The target is an NTP transferase domain-containing protein from Pseudomonadota, possibly a single domain of it. Its binding site is mostly helical, formed by a stretch near the C-terminus and a small patch near the N-terminus.

Target sequence: MSKHVAMIMPMAGRGSRFAKEGEILPKPLIQIAGKPFFYWATLGIVREMPGIQLVYIVLQEHVEKFAIDHKIRDYFPDAEVVAIAEVTSGALETALKASTHVDQEASIIVNDCDHAFSYSRLNSACEALSSGVDGFLSHFQSREPHFSFAEYSGDGALVRTAEKDAISNLAIAGIYGFSSFRALSLASERYALDCPYPELFISGVYNEMLKKGALVRGFSVDFHIPFGTPEEYGRALGRVAELESLEQ

Starting minibinder, 64 residues: GFSRWQRLILLGAVKVAFEFAGNPEKVEELYRAVEAVSPAMGAKAKEMVEKPTIEELEKWVDED

Every structure and every shift in binding described here is computed, and none is measured.

The binder's first helix lies along target Pro230, Glu231, Gly234 and Arg235, while its second covers target Tyr233 and Leu237. Each design changes the best binder so far, called the reference, and is compared with it.

## Design 1: positions 8 and 33

What does Leu8→Glu + Ala33→Gly do to the starting binder? Predicted affinity falls, and neither change is kept. In the first helix, Glu8 still rests against target Pro230, but in the second, Gly33 loses most of alanine's contact with target Leu237. Other contacts shift too: binder Leu30 replaces Phe20 against target Gly238, and binder Glu29 gains a hydrogen bond to the backbone of target Ala241. Glycine may loosen its helix, though the loss cannot be assigned to either change alone.

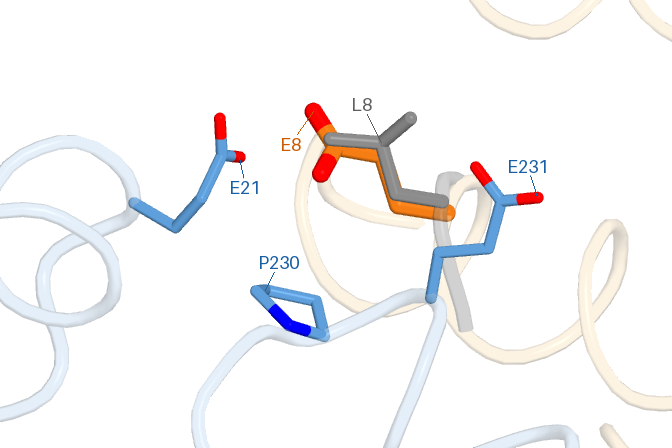
Leu8→Glu near target Glu21, Pro230 and Glu231, with the old side chain gray, the new one orange and target residues blue. Only one of the repeated predictions is pictured each time, with dashes for its possible hydrogen bonds; a bond that most other predictions lack is treated as absent in the text.

## Design 2: positions 13 and 33

How do two larger side chains fare in Ala13→Asn + Ala33→Trp? The design scores far below the reference and is set aside. The alanines sit against target Gly234 and Leu237, respectively, and once they are replaced the binder cannot be placed reliably. Crowding is a plausible cause, at either position or both.

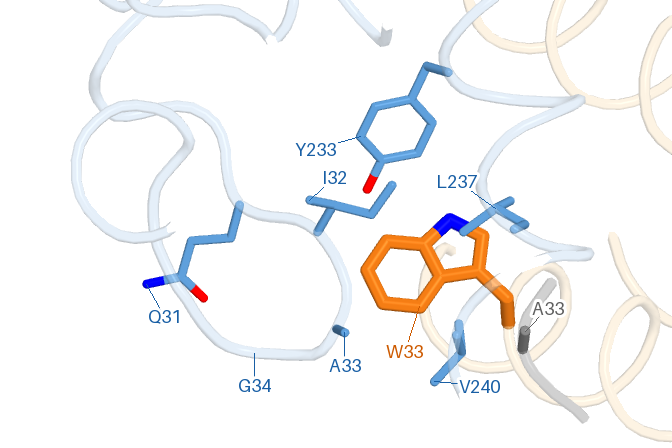
Ala33→Trp laid onto the reference pose, near target Tyr233, Leu237 and Val240.

## Design 3: lysine at 8

Does the positive charge of Leu8→Lys make a difference? Predicted affinity is about the same, so leucine stays. Lysine leans on target Pro230 just as leucine does, probably using the hydrocarbon portion of its long side chain.

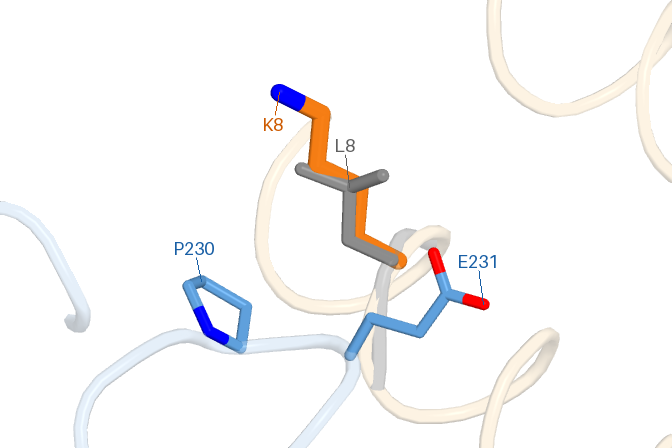
Leu8→Lys beside target Pro230 and Glu231.

## Design 4: asparagine at 13

What happens with Ala13→Asn alone? Predicted affinity decreases sharply, and alanine stays. Its contact with target Gly234 gives way to an uncertain binding arrangement. Glycine has no side chain, so whatever faces it comes close to the target's backbone, where a larger, polar amide may be hard to bury. This change could suffice to explain design 2, although that does not show Trp33 to be harmless.

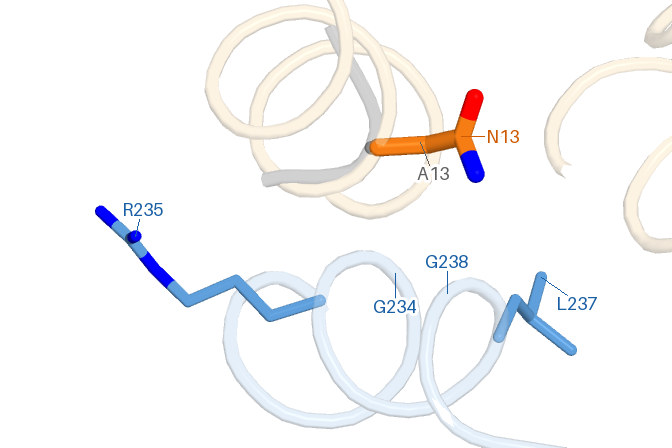
Ala13→Asn with target Gly234, Arg235, Leu237 and Gly238.

## Design 5: tyrosine at 8

Where does an aromatic ring, Leu8→Tyr, leave the binder? It ranks about level with the reference, which stands. Tyrosine preserves the contact with target Pro230. Since leucine, lysine and tyrosine all serve, position 8 seems to have room for quite different side chains.

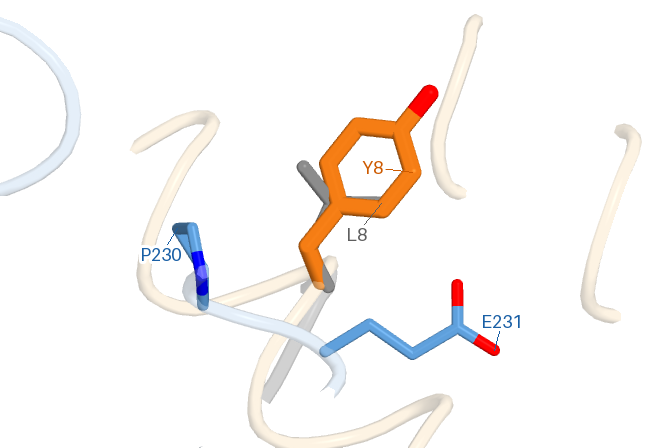
Leu8→Tyr beside target Pro230 and Glu231.

## Design 6: aspartate at 19

What follows from shortening an acid in the first helix, Glu19→Asp? Predicted affinity hardly moves, and glutamate is retained. Glu19 forms a salt bridge with target Arg235, whereas aspartate finds no lasting partner; elsewhere, binder Trp5 gains contact with target Arg17. The bridge may be worth little, as is common when water competes for the charges.

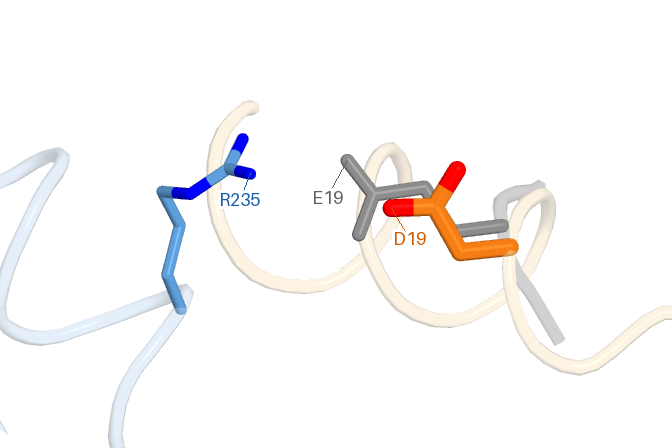
Glu19→Asp near target Arg235.

## Design 7: positions 5 and 20

What comes of replacing two aromatic residues in the first helix, Trp5→Leu + Phe20→Glu? Predicted affinity rises, and this design becomes the reference.

Trp5 lies against target Phe18 and Pro230. Leu5 keeps the proline contact but meets target Glu21 and Glu23 in place of Phe18. Binder Arg4 and Leu8 now also reach target Glu21, the arginine forming a salt bridge. Meanwhile, Glu20 gives up the contact that phenylalanine makes with target Gly238. The smaller leucine may let the start of the helix settle against the target's acidic patch, but neither change is tested alone, so the gain belongs to the pair.

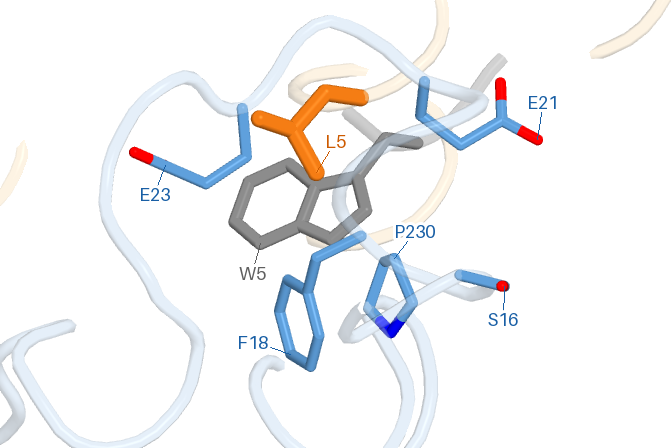
Trp5→Leu among target Phe18, Glu21, Glu23 and Pro230.

## Design 8: histidine at 9

How does the new reference respond to Ile9→His? The change is computed to be strongly unfavorable and is dropped. Ile9, in the first helix, nestles against target Pro230 and Tyr233, while the histidine variant has no dependable placement. Those target rings offer a largely nonpolar surface, which probably suits an aliphatic side chain better than a polar imidazole.

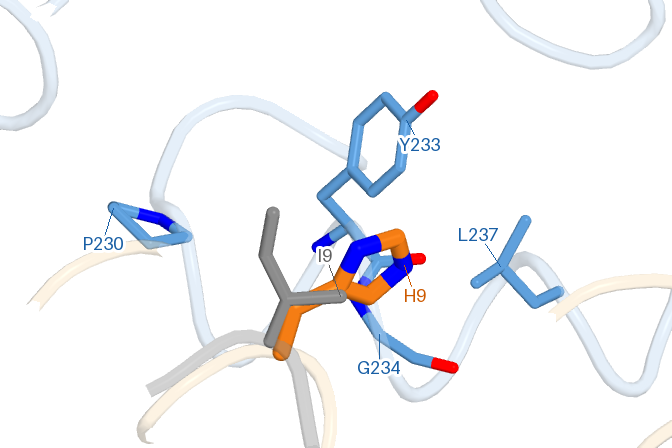
Ile9→His laid onto the reference pose, near target Pro230, Tyr233, Gly234 and Leu237.

## Design 9: isoleucine at 34

Does one more carbon in the second helix, Val34→Ile, matter? The design scores about the same as the reference, so valine remains. Both side chains only graze target Leu237, and the extra carbon apparently adds no useful contact.

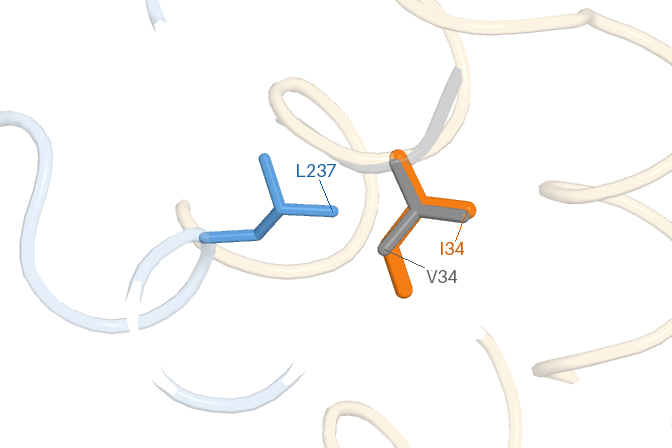
Val34→Ile near target Leu237.

## Design 10: glutamate at 30

What about an acid one turn earlier, Leu30→Glu? Predicted affinity falls steeply, and leucine is kept. Leu30 covers target Leu237 and Gly238. Glutamate still touches Gly238 and hydrogen-bonds to its backbone, but leaves Leu237. Binder Ala13 also loses contact with target Gly234, although binder Lys15 gains packing against target Glu231. The new contacts seem too little to repay putting a charge where a hydrophobic side chain fits.

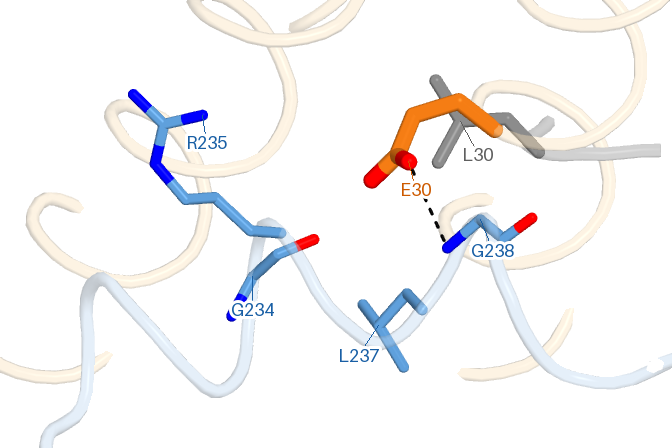
Leu30→Glu with target Gly234, Arg235, Leu237 and Gly238.

## Design 11: lysine at 19

And if a charge is reversed, with Glu19→Lys? Predicted affinity is essentially unchanged, and the reference stands. The salt bridge to target Arg235 disappears, Lys19 makes no persistent contact, and binder Lys15 ends up near that similarly charged arginine. Together with the aspartate result, this suggests that the bridge is dispensable.

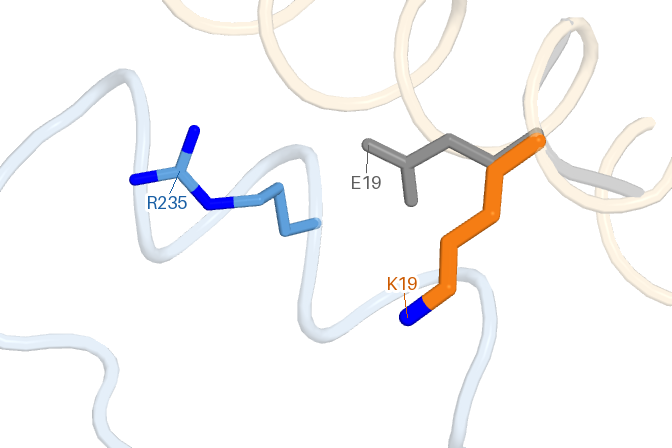
Glu19→Lys near target Arg235.

## Design 12: valine at 9

What is the effect of trimming a carbon with Ile9→Val? The design ranks alongside the reference, and isoleucine stays. Valine reaches the same target residues, Pro230 and Tyr233. Set beside histidine, it suggests that aliphatic character matters more here than exact length.

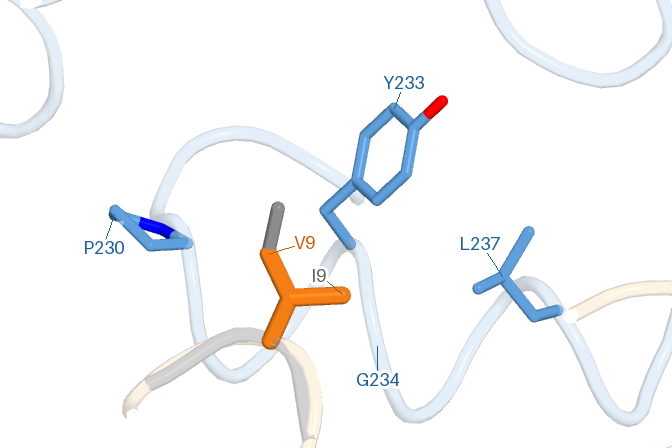
Ile9→Val with target Pro230, Tyr233, Gly234 and Leu237.

## Design 13: lysine at 13

How does a long, flexible side chain do in Ala13→Lys? It ranks far lower than the reference and is not adopted. Alanine's fit against target Gly234 is replaced by a complex too uncertain to read contacts from. As with asparagine, the likely difficulty is fitting a larger, polar group so near the target's backbone.

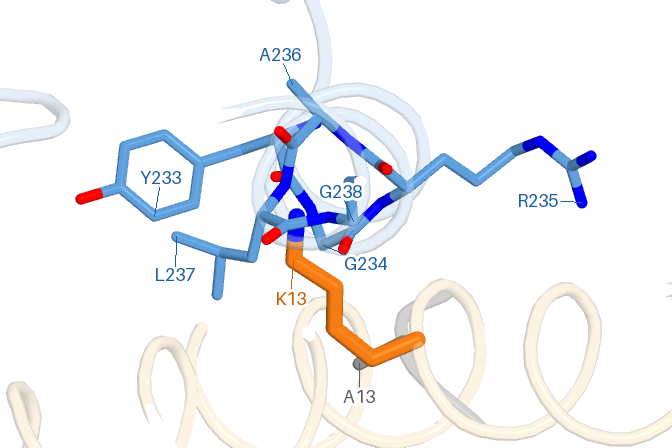
Ala13→Lys laid onto the reference pose, beside target residues Tyr233 through Gly238.

## Design 14: leucine at 48

What does Met48→Leu, in the binder's third helix, bring? Predicted affinity increases, and the change joins the reference. Neither residue is in sustained contact with the target, so the interface does not explain the gain. Leucine might improve the binder's own packing, but that is conjecture.

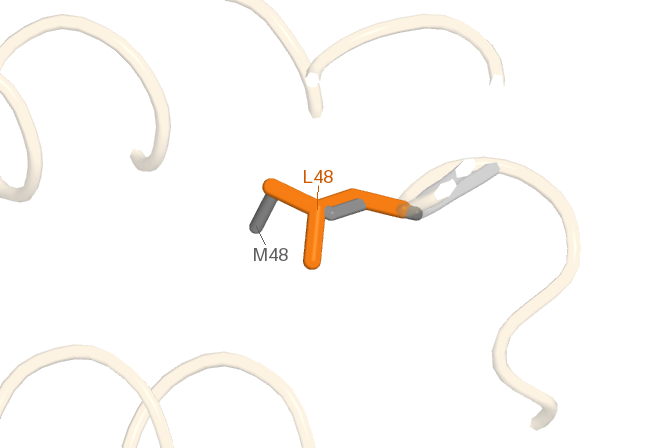
Met48→Leu, with no target residue close enough to be drawn.

## Design 15: valine at 13

Where does a branched side chain, Ala13→Val, rank? It comes out about even with the reference, which keeps alanine. Valine maintains the contact with target Gly234, so the position can take a little more bulk. Given asparagine and lysine, the requirement appears to be a side chain that is compact and nonpolar.

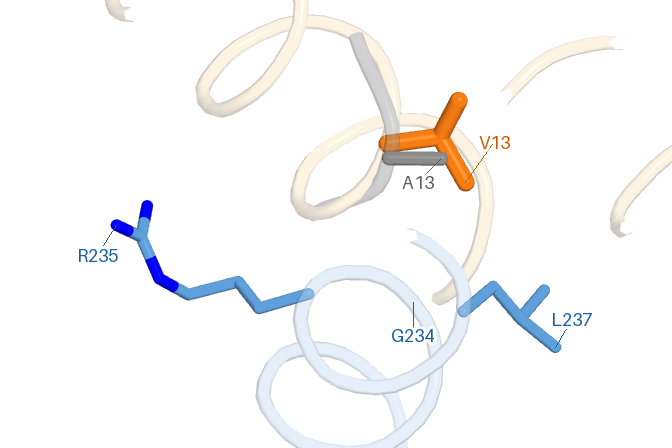
Ala13→Val beside target Gly234, Arg235 and Leu237.

## Design 16: alanine at 52

What happens when a binder loop receives Pro52→Ala? The change is computed to be favorable and is carried into the reference. Contacts offer no explanation, since neither proline nor alanine steadily engages the target. Removing proline's backbone constraint may let the loop support the helices differently.

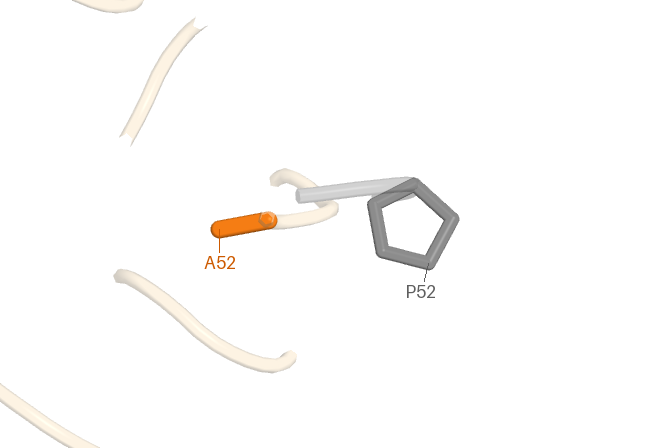
Pro52→Ala, with the old binder laid onto the new pose and no target residue near enough to draw.

## Design 17: positions 29 and 34

How does the second helix take two aromatic rings, Glu29→Tyr + Val34→Trp? The design scores below the reference, and neither change is kept. Tyr29 hydrogen-bonds to the backbone of target Ala241, which glutamate only brushes. However, Val34 sits against target Leu237 in this reference, and Trp34 merely skims that residue and Gly238. Binder Leu30 and Ala33 also lose Leu237, and binder Leu5 loses target Glu23, while binder Ile9 gains target Gly234. Uncovering Leu237 plausibly outweighs the gains, though either change could be responsible.

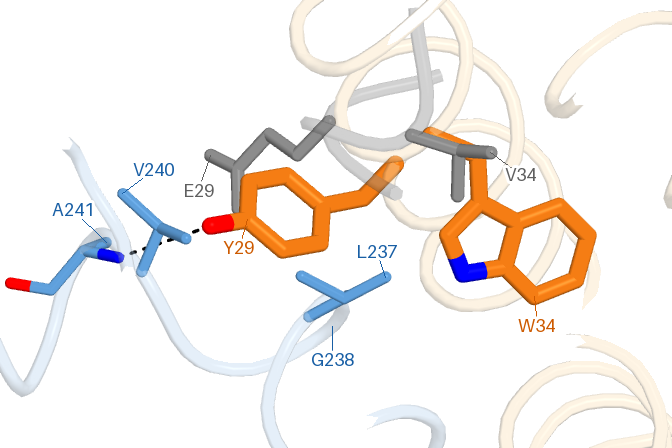
Glu29→Tyr + Val34→Trp near target Leu237, Gly238, Val240 and Ala241.

## What this target wants from a binder

The best design overall is design 16, carrying Trp5→Leu + Phe20→Glu + Met48→Leu + Pro52→Ala. It ranks far higher than the starting binder, and its interface is predicted with confidence.

Final sequence: GFSRLQRLILLGAVKVAFEEAGNPEKVEELYRAVEAVSPAMGAKAKELVEKATIEELEKWVDED

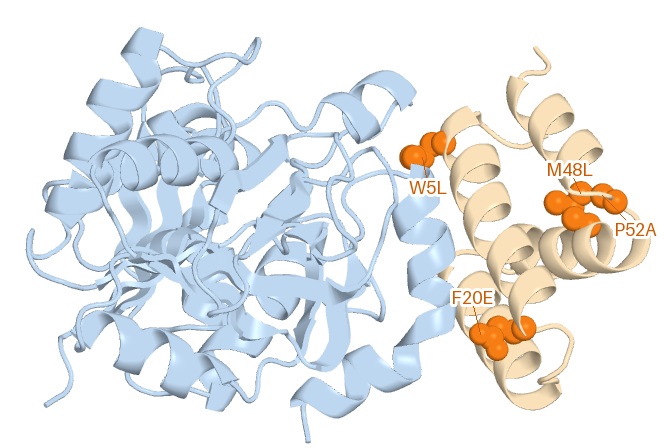
The final complex, with the target pale blue, the binder pale orange and the side chains that differ from the start as orange spheres.

The predictions favor a close-fitting, nonpolar center. That means alanine or valine at binder position 13, opposite target Gly234; isoleucine or valine at 9, against target Pro230 and Tyr233; and leucine at 30, over target Leu237 and Gly238. Binder Ala33, Val34 and Val37 complete the cover of Leu237, with isoleucine tolerated at 34 and position 37 untested.

Around that center, they favor Leu5 together with Glu20, in an arrangement where binder Arg4, Leu5 and Leu8 meet target Glu21. Position 8 accepts lysine or tyrosine, at least in the starting binder, and position 19 can do without its salt bridge. Binder Leu11 and Lys15 contact target Glu231, and binder Val16 contacts target Arg235, but their preferences are untested. Away from the interface, Leu48 and Ala52 each raise predicted affinity.

The predictions weigh most heavily against polar or charged side chains in the center: histidine at 9, asparagine or lysine at 13, and glutamate at 30. They also disfavor designs that loosen the second helix's contact with target Leu237, even when a new hydrogen bond to the target's backbone comes in exchange.